# Reading an antibody interface on a Streptomyces YD repeat protein

A glutamate sits in a loop of our target, a YD repeat-containing protein from Streptomyces, with antibody arginines gathered around it. Our binder is an Fv with a heavy chain (HC) and a light chain (LC), each numbered sequentially. Every structure and outcome here is a computed prediction, plausible but untested.

Target: MTEAQWQPTKSRYAVDSEGRIGRVVDRYEGSIYLRPPGGGREWTVPPEELRPPTQAEMREIQVFTTPVPGTTS

Starting design: VH: EVQLVESGGGLVQPGGSLRLSCAASGFTSSSSYIHWVRQAPGKGLEWVASIQPSSGDTSYADSVKGRFTISADTSKNTAYLQMNSLRAEDTAVYYCARRAEKGEYPLGDLGFLYYWGQGTLVTVSS VL: DIQMTQSPSSLSASVGDRVTITCRASQSILDYLAWYQQKPGKAPKLLIYSASSLQSGVPSRFSGSRSGTDFTLTISSLQPEDFATYYCQQRSRFTQTRTFGQGTKVEIK

Modelled complex:
Amino acid sequence: MTEAQWQPTKSRYAVDSEGRIGRVVDRYEGSIYLRPPGGGREWTVPPEELRPPTQAEMREIQVFTTPVPGTTS
Amino acid sequence: EVQLVESGGGLVQPGGSLRLSCAASGFTSSSSYIHWVRQAPGKGLEWVASIQPSSGDTSYADSVKGRFTISADTSKNTAYLQMNSLRAEDTAVYYCARRAEKGEYPLGDLGFLYYWGQGTLVTVSS
Amino acid sequence: DIQMTQSPSSLSASVGDRVTITCRASQSILDYLAWYQQKPGKAPKLLIYSASSLQSGVPSRFSGSRSGTDFTLTISSLQPEDFATYYCQQRSRFTQTRTFGQGTKVEIK
Repeated sequence: MTEAQWQPTKSRYAVDSEGRIGRVVDRYEGSIYLRPPGGGREWTVPPEELRPPTQAEMREIQVFTTPVPGTTS
Repeated sequence: EVQLVESGGGLVQPGGSLRLSCAASGFTSSSSYIHWVRQAPGKGLEWVASIQPSSGDTSYADSVKGRFTISADTSKNTAYLQMNSLRAEDTAVYYCARRAEKGEYPLGDLGFLYYWGQGTLVTVSS
Repeated sequence: DIQMTQSPSSLSASVGDRVTITCRASQSILDYLAWYQQKPGKAPKLLIYSASSLQSGVPSRFSGSRSGTDFTLTISSLQPEDFATYYCQQRSRFTQTRTFGQGTKVEIK
């Protein structure tokens, strides 16, 4: 995926300029709202400060969002 | 010319309260977090709390949850750390810090603390 | 929780020596690790970001490397101004949490 073609659309994972990974949940008034993969408080990032996750980062997301035995998310 | 200046430190008795300020200048309208990091005398660095002024998103270290509150006033370019129920182990120099400005750095590499203030000393003793 | 084990806690060295400081993470943190230098009475200064990238204005005698969860800061030829305390610091990929190592004090021999 080239940087010019990628967009932070709803339900995609994105990495902010500080390296924090979140799921796109909304776009409002020029900002992207991100939520942690396991849920929690949202934060905002301008679209130009977002990039797609790398393959290694996607593996981290999958590990983080996998239910721990005996619990559900 | 980004600058961070802490103030509000001093001597306080256990159980007391103090409010620290972190005045920022040269601050852009980016999505940056402002962080508080403390260092007890002769000890290492400990991250304390952070806030994203644009969203109000906050995070706290377990050692201060329920006692400290971080806030920001964007009209004054200032972050605050309200410290309540202070304990002797809260004695430290308190720094505010933030990431580098957007620029030549690859996205994802700005999450480390490039700008630091001079620190303000908080002493908690009976 | 990710633990950062930094070693040694202190070392004595002479000008010109090669100095090696290590940090081990308790689990994978990819390249999300930085190294800071701190001199007495001063705020920390960022030296290395993203495990191995040299921050602008930092002398080339400083380098960082990663092997799995082991991270190394190397000073190839110690200078008088390098006597300081060094900290590694990881940051969380999912929260704003930062964890510092305990620090390594580099002293004159």

That glutamate is target Glu18. Each round alters the best design so far, the current lead, and is compared with it.

## Round 1: LC p.Arg93Pro

Q: Judge the LC p.Arg93Pro variant: does predicted binding drop?

A: No, it holds about steady. In CDR-L3, proline keeps arginine's backbone hydrogen bond and packing with target Ile21 but loses the salt bridge and packing with Glu60. New contacts, including LC Gln96 against target Arg20, may compensate. The starting design stays.

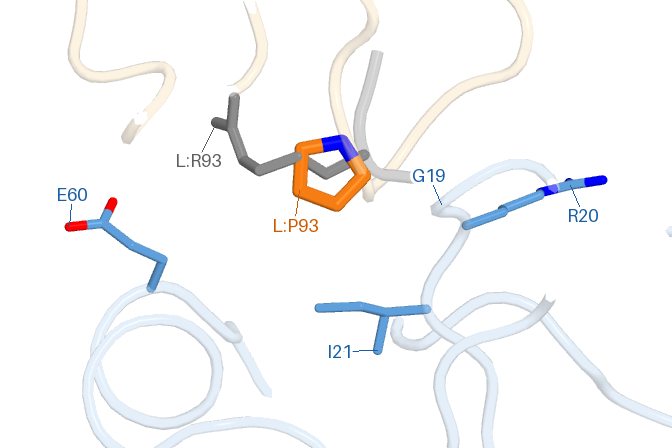
LC p.Arg93Pro near target Ile21 and Glu60, with the old side chain gray, the new one orange and target residues blue. Here and below, any dashes link polar atoms that lie close in one sampled model; some don't hold up in repeat predictions, and the text doesn't count them.

## Round 2: HC p.Ser31Asp, p.Leu107Glu and p.Gly108His

Q: Would you expect HC p.Ser31Asp, p.Leu107Glu and p.Gly108His to help the binder engage?

A: No, they should hinder it severely, and no reliable pose emerges. HC Ser31 hydrogen-bonds to target Glu49, while HC Leu107 and Gly108 only graze the surface. Adding carboxylates near target Glu48 and Glu49 may cause repulsion, but no single substitution can be blamed.

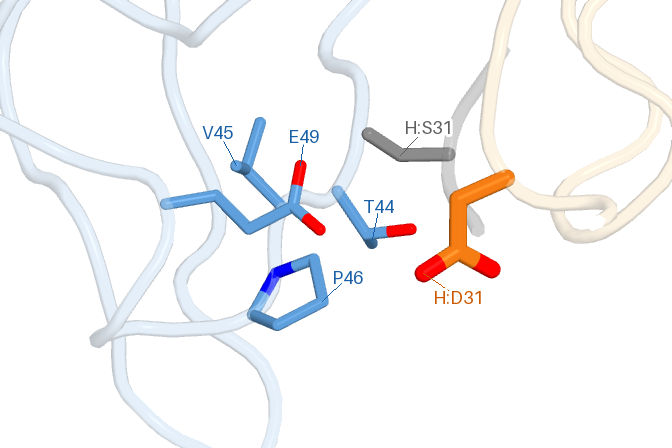
HC p.Ser31Asp near target Pro46 and Glu49.

## Round 3: LC p.Phe94Pro

Q: Evaluate the effect of LC p.Phe94Pro on affinity.

A: Predicted affinity falls sharply, leaving no trustworthy pose. The CDR-L3 phenylalanine rests against target Ile21, Pro37, Glu60, Ile61 and Phe64, a largely hydrophobic patch. Proline probably cannot fill that space, and it also constrains the loop.

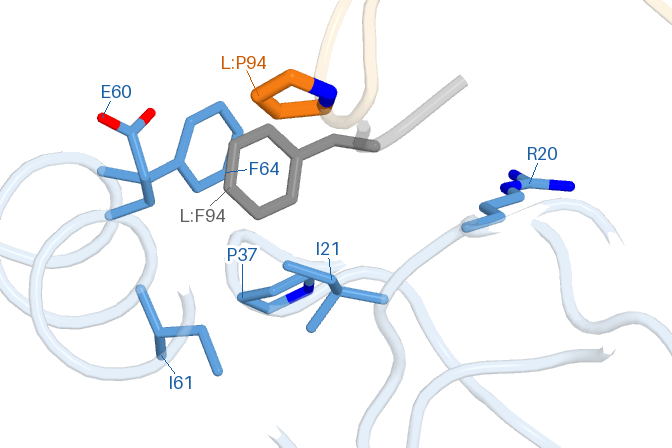
LC p.Phe94Pro, laid onto the earlier pose, near target Ile21, Pro37, Ile61 and Phe64.

## Round 4: HC p.Ser54Phe, p.Ser55Ile and p.Lys102Arg

Q: Classify binding after HC p.Ser54Phe, p.Ser55Ile and p.Lys102Arg as increased, decreased or unchanged.

A: Greatly decreased, in the prediction, and the placement is uncertain. HC Ser54 hydrogen-bonds to target Thr44, which a phenylalanine side chain cannot do. HC Ser55 merely brushes the Trp43 region of the target, and HC Lys102 its Glu48 and Glu49. Their shares cannot be separated.

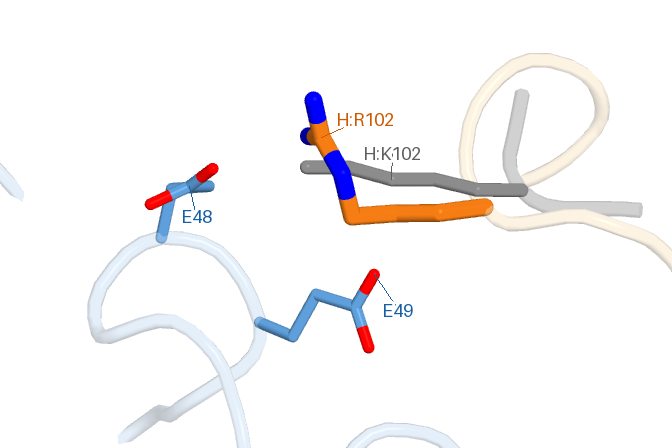
HC p.Lys102Arg near target Glu48 and Glu49.

## Round 5: HC p.Arg99Pro

Q: Judge HC p.Arg99Pro: does modelled binding drop?

A: Yes, steeply, with no dependable pose. This CDR-H3 arginine forms salt bridges with target Glu18 and Glu49. Proline removes the charge that suits those acids and may also distort the loop's base.

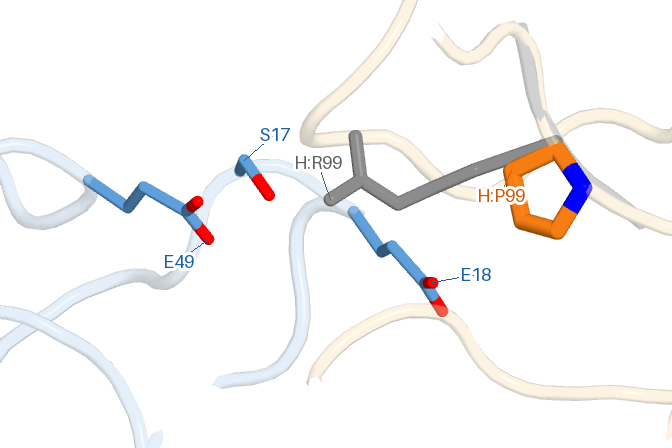
HC p.Arg99Pro, laid onto the earlier pose, near target Glu18 and Glu49.

## Round 6: HC p.Ser55Gln

Q: Would you expect HC p.Ser55Gln to help engagement?

A: No, it should hinder it badly, and the complex has no convincing arrangement. The CDR-H2 serine hardly meets target Glu42, Trp43 and Thr44, so lost contacts explain little. Perhaps this turn needs a small residue, which would also fit the variant carrying isoleucine here.

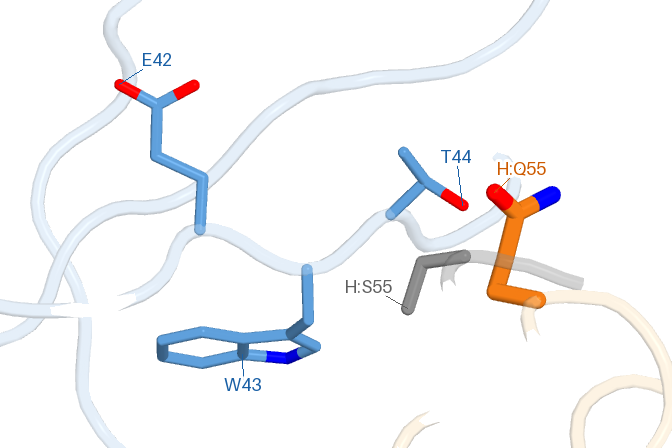
HC p.Ser55Gln near target Glu42, Trp43 and Thr44.

## Round 7: HC p.Asp109Glu

Q: Evaluate the effect of HC p.Asp109Glu on affinity.

A: Predicted affinity increases, and this becomes the current lead. The CDR-H3 aspartate only skims target Ser17, and the longer glutamate makes no persistent target contact. HC Ser55 now packs against target Trp43, but the contacts offer no clear explanation.

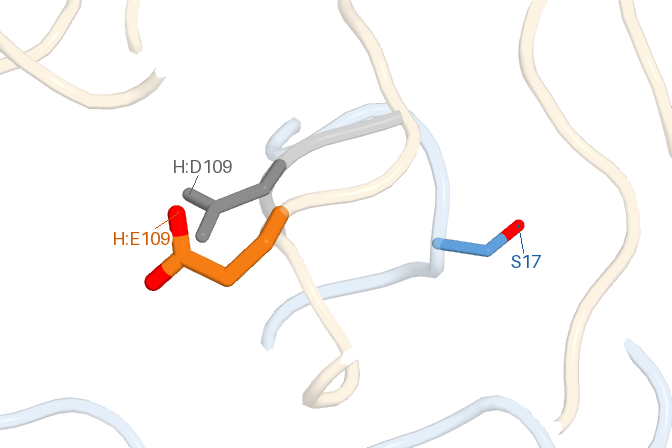
HC p.Asp109Glu near target Ser17.

## Round 8: HC p.Arg99Lys, HC p.Leu107Ser and LC p.Tyr32Arg

Q: Classify the effect of HC p.Arg99Lys, HC p.Leu107Ser and LC p.Tyr32Arg on binding.

A: Strongly decreased, as modelled, and the binder sits in a different pose. HC Lys99 lacks arginine's salt bridges to target Glu18 and Glu49. HC Ser107 loses the packing leucine makes in the current lead against target Glu49, Leu50 and Arg51. LC Arg32 trades tyrosine's hydrogen bond to target Glu57 for salt bridges with Asp26 and Glu42. Those new pairs apparently cannot repay the combined losses.

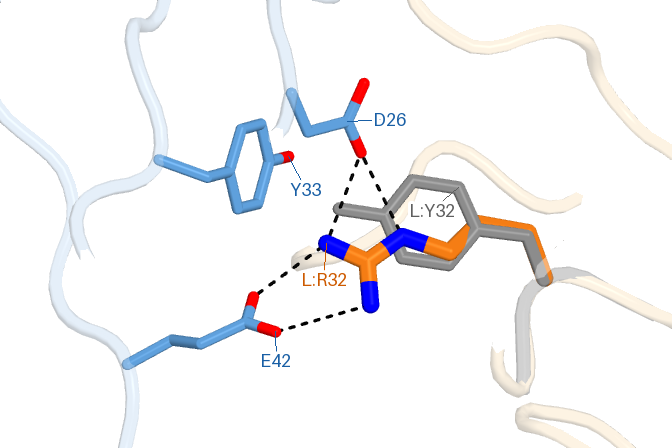
LC p.Tyr32Arg, with the old binder laid onto the new pose, near target Asp26 and Glu42.

## Round 9: HC p.Ser54Arg, p.Asp57Asn and p.Leu110Asn

Q: Judge the variant with HC p.Ser54Arg, p.Asp57Asn and p.Leu110Asn: does predicted binding drop?

A: No, it climbs, and all three join the current lead. HC Arg54 keeps serine's hydrogen bonding to target Thr44 and reaches on to target Ser31 and Val45, so a large residue can fit here. HC Asn57 gives up aspartate's salt bridge with target Arg20, but bonds to the backbone of Arg41 and Glu42 and still packs on Trp43. At HC 110, a backbone hydrogen bond to target Ser17 replaces leucine's packing there. Richer hydrogen bonding may explain the gain, though the credit belongs to the set.

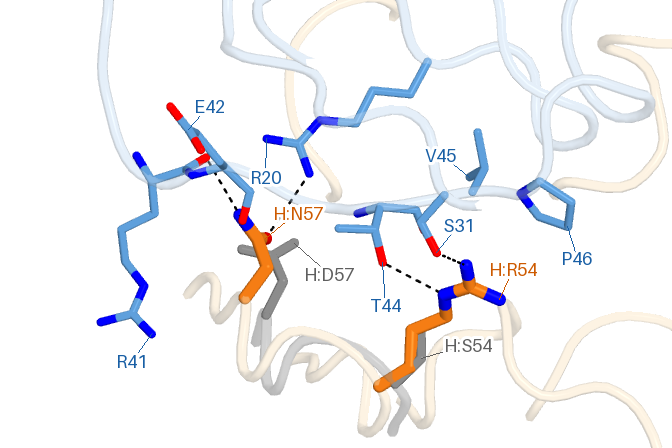
HC p.Asp57Asn and p.Ser54Arg near target Arg20, Ser31, Arg41, Glu42, Thr44 and Val45.

## Round 10: LC p.Phe94Ala

Q: Would you expect LC p.Phe94Ala to help the binder engage?

A: No, it should be a major hindrance, and no credible pose remains. A methyl group cannot cover target Ile21, Pro37, Ile61 and Phe64 as the ring does. Since alanine and proline both fare poorly, lost hydrophobic bulk is the likely common cause.

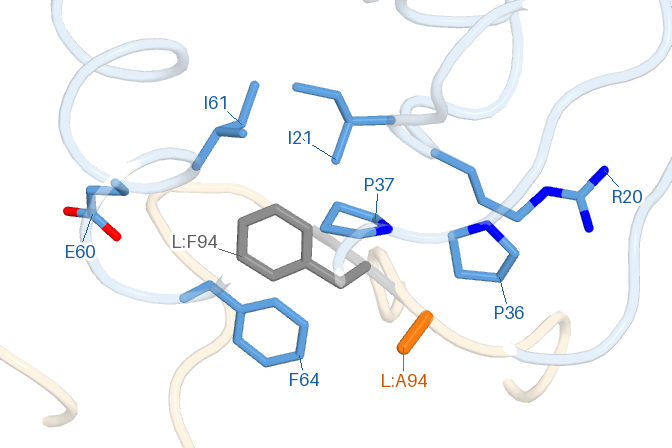
LC p.Phe94Ala near target Ile21, Pro37, Ile61 and Phe64.

## Round 11: LC p.Tyr32Phe

Q: Evaluate the effect of LC p.Tyr32Phe on affinity.

A: Computed affinity decreases greatly, and the pose becomes unreliable. The CDR-L1 tyrosine hydrogen-bonds to Glu57 on the target's helix. Phenylalanine keeps the ring and removes only the hydroxyl, suggesting that this bond matters.

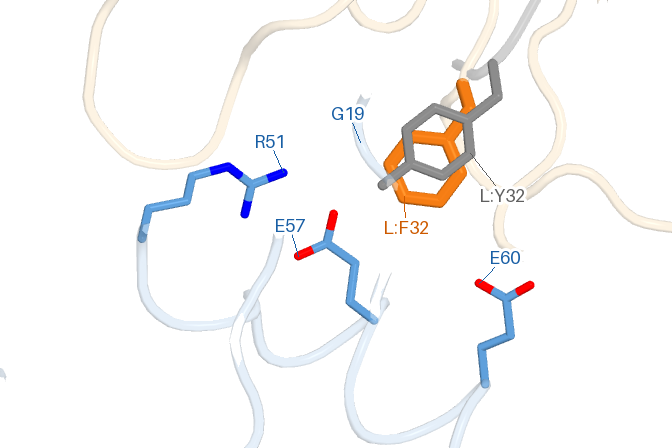
LC p.Tyr32Phe near target Gly19 and Glu57.

## Round 12: HC p.Leu107Pro

Q: Classify the effect of HC p.Leu107Pro on binding.

A: Decreased, according to the prediction. Proline keeps the backbone hydrogen bond and packing with target Arg51 but loses leucine's contact with Ser17, Glu49 and Leu50. Next door, HC Gly108 switches its backbone bond from target Asp16 to Gly19. The shorter, stiffer residue probably covers less surface and shifts CDR-H3.

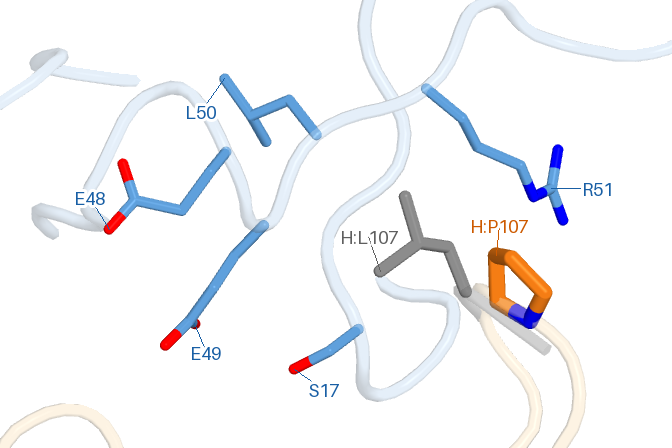
HC p.Leu107Pro near target Ser17, Glu49, Leu50 and Arg51.

## Round 13: HC p.Ser32Leu, p.Tyr33Val and p.Leu107Phe

Q: Judge the variant with HC p.Ser32Leu, p.Tyr33Val and p.Leu107Phe: does modelled binding drop?

A: Yes, drastically, with no well-defined pose. In the current lead, HC Ser32 scarcely reaches target Glu18, HC Tyr33 hydrogen-bonds to target Arg20, and HC Leu107 lies against target Glu49 through Arg51. Reshaping CDR-H1 or crowding CDR-H3 could each be responsible.

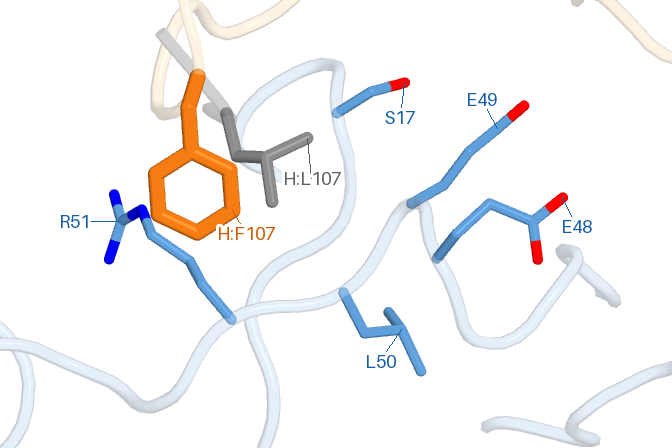
HC p.Leu107Phe, laid onto the earlier pose, near target Ser17, Glu49, Leu50 and Arg51.

## Round 14: HC p.Tyr33Phe

Q: Would you expect HC p.Tyr33Phe to help engagement?

A: No, predicted engagement seems unaffected, so the current lead keeps tyrosine. The hydrogen bond to target Arg20 goes, and the ring packs against target Trp43 instead, perhaps an even trade. Compare LC Tyr32: the same chemical change can cost very different amounts at different sites.

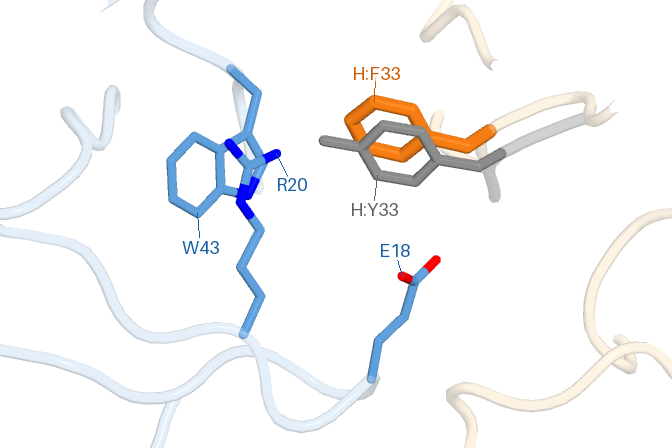
HC p.Tyr33Phe near target Arg20 and Trp43.

## Round 15: HC p.Asn110Val

Q: Evaluate the effect of HC p.Asn110Val on affinity.

A: Predicted affinity falls a long way. Valine packs against target Ser17 but loses asparagine's backbone hydrogen bond to it, and HC Gly108 loses its bond to target Asp16. Leucine serves here in earlier leads, so hydrophobicity alone is an unlikely cause. Valine's branching close to the backbone may bend the loop unfavorably.

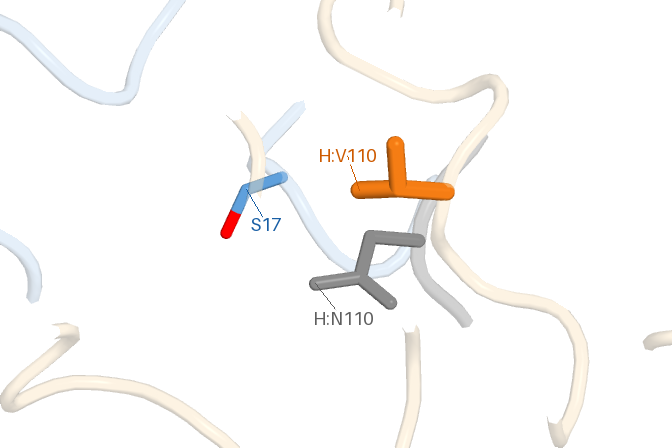
HC p.Asn110Val near target Ser17.

## Round 16: HC p.Gly56Ala

Q: Classify the effect of HC p.Gly56Ala on binding.

A: Essentially unchanged, as computed. Neither the current lead's glycine nor the alanine holds a lasting target contact. CDR-H2 seems to tolerate the methyl group without profiting from it, and glycine stays.

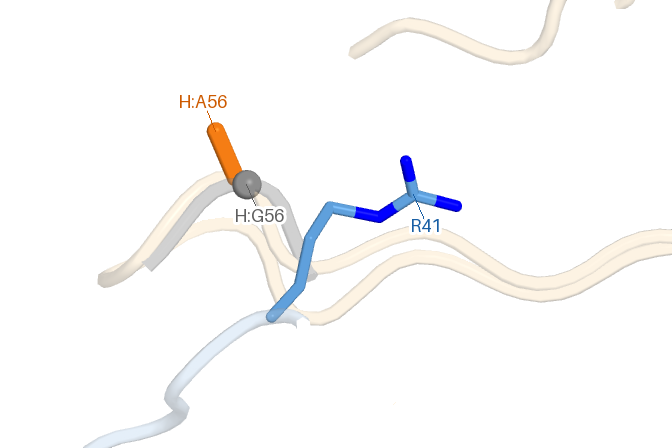
HC p.Gly56Ala near target Arg41.

## Round 17: LC p.Arg93Met

Q: Judge LC p.Arg93Met: does predicted binding drop?

A: No, it climbs, and methionine enters the current lead. The salt bridge to target Glu60 goes, but methionine keeps the backbone bond to Ile21 and packs against both residues. LC Ser28 now hydrogen-bonds to target Glu60, and LC Leu30 and Gln96 gain packing. As proline suggests, the charge seems dispensable. Methionine may do better because it also reaches Glu60.

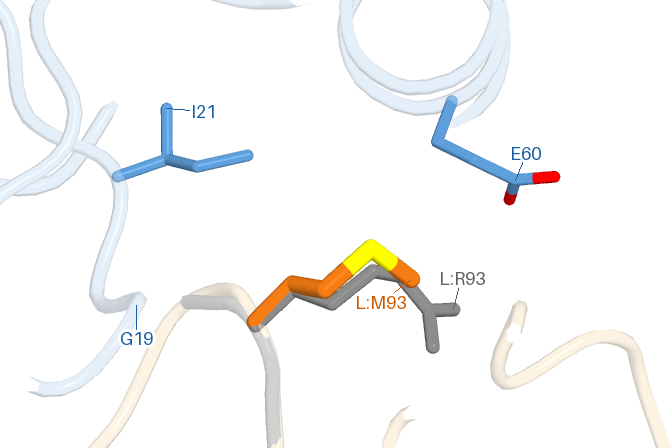
LC p.Arg93Met near target Ile21 and Glu60.

## Round 18: LC p.Arg91Asn

Q: Would you expect LC p.Arg91Asn to help the binder engage?

A: No, it should hinder engagement. This CDR-L3 arginine hydrogen-bonds to the backbone of target Glu18 and Gly19 and packs on Gly19. Asparagine, probably too short, makes no stable target contact. HC Glu109 also loses the backbone bond to target Ser17 that it has in the current lead. Arginine stays.

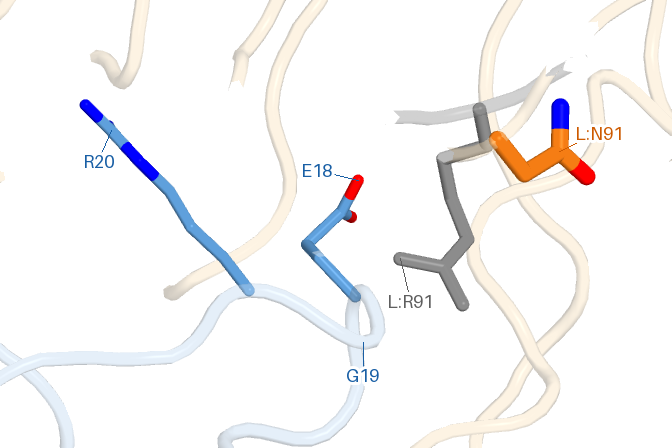
LC p.Arg91Asn near target Glu18, Gly19 and Arg20.

## What this target wants

The best design comes from round 17. It carries HC p.Ser54Arg, p.Asp57Asn, p.Asp109Glu and p.Leu110Asn with LC p.Arg93Met. It is predicted to bind far better than the starting design, with a confidently modelled interface.

Final design: VH: EVQLVESGGGLVQPGGSLRLSCAASGFTSSSSYIHWVRQAPGKGLEWVASIQPRSGNTSYADSVKGRFTISADTSKNTAYLQMNSLRAEDTAVYYCARRAEKGEYPLGENGFLYYWGQGTLVTVSS VL: DIQMTQSPSSLSASVGDRVTITCRASQSILDYLAWYQQKPGKAPKLLIYSASSLQSGVPSRFSGSRSGTDFTLTISSLQPEDFATYYCQQRSMFTQTRTFGQGTKVEIK

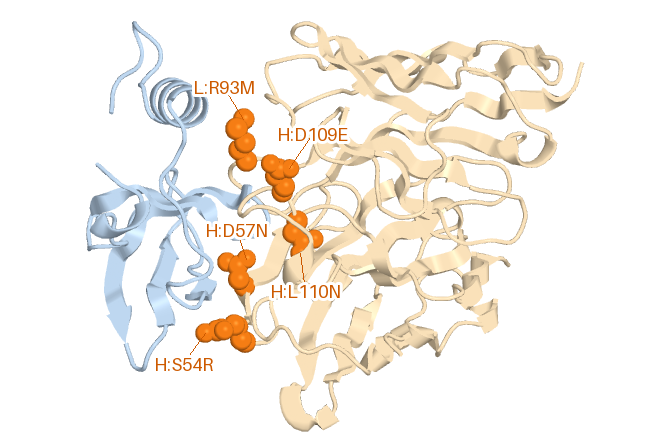
The whole final complex, with the target pale blue, the binder pale orange and side chains that differ from the start as orange spheres.

Around target Glu18, the predictions favor long, positive side chains: HC Arg99 and LC Arg98 pair with the carboxylate, though the latter is never varied, while LC Arg91 reaches the backbone. Beside it, HC Gly108, Glu109 and Asn110 bond backbone to backbone with target Ser17, and HC Leu107 supplies aliphatic packing toward Arg51.

Around target Ile21 and the helix, they favor a large hydrophobic ring at LC 94, a flexible nonpolar chain at LC 93 and tyrosine's hydroxyl at LC 32. Along target Arg41 to Val45, they favor the hydrogen-bonding HC Arg54 and Asn57, tested only together with HC Asn110, and a small serine at HC 55. Either tyrosine or phenylalanine serves at HC 33.

The predictions argue against shrinking LC Phe94 or Arg91, removing the LC Tyr32 hydroxyl, enlarging HC Ser55, and placing proline at HC 99 or 107 or valine at HC 110. More tentatively, they discourage adding acids near target Glu48 and Glu49.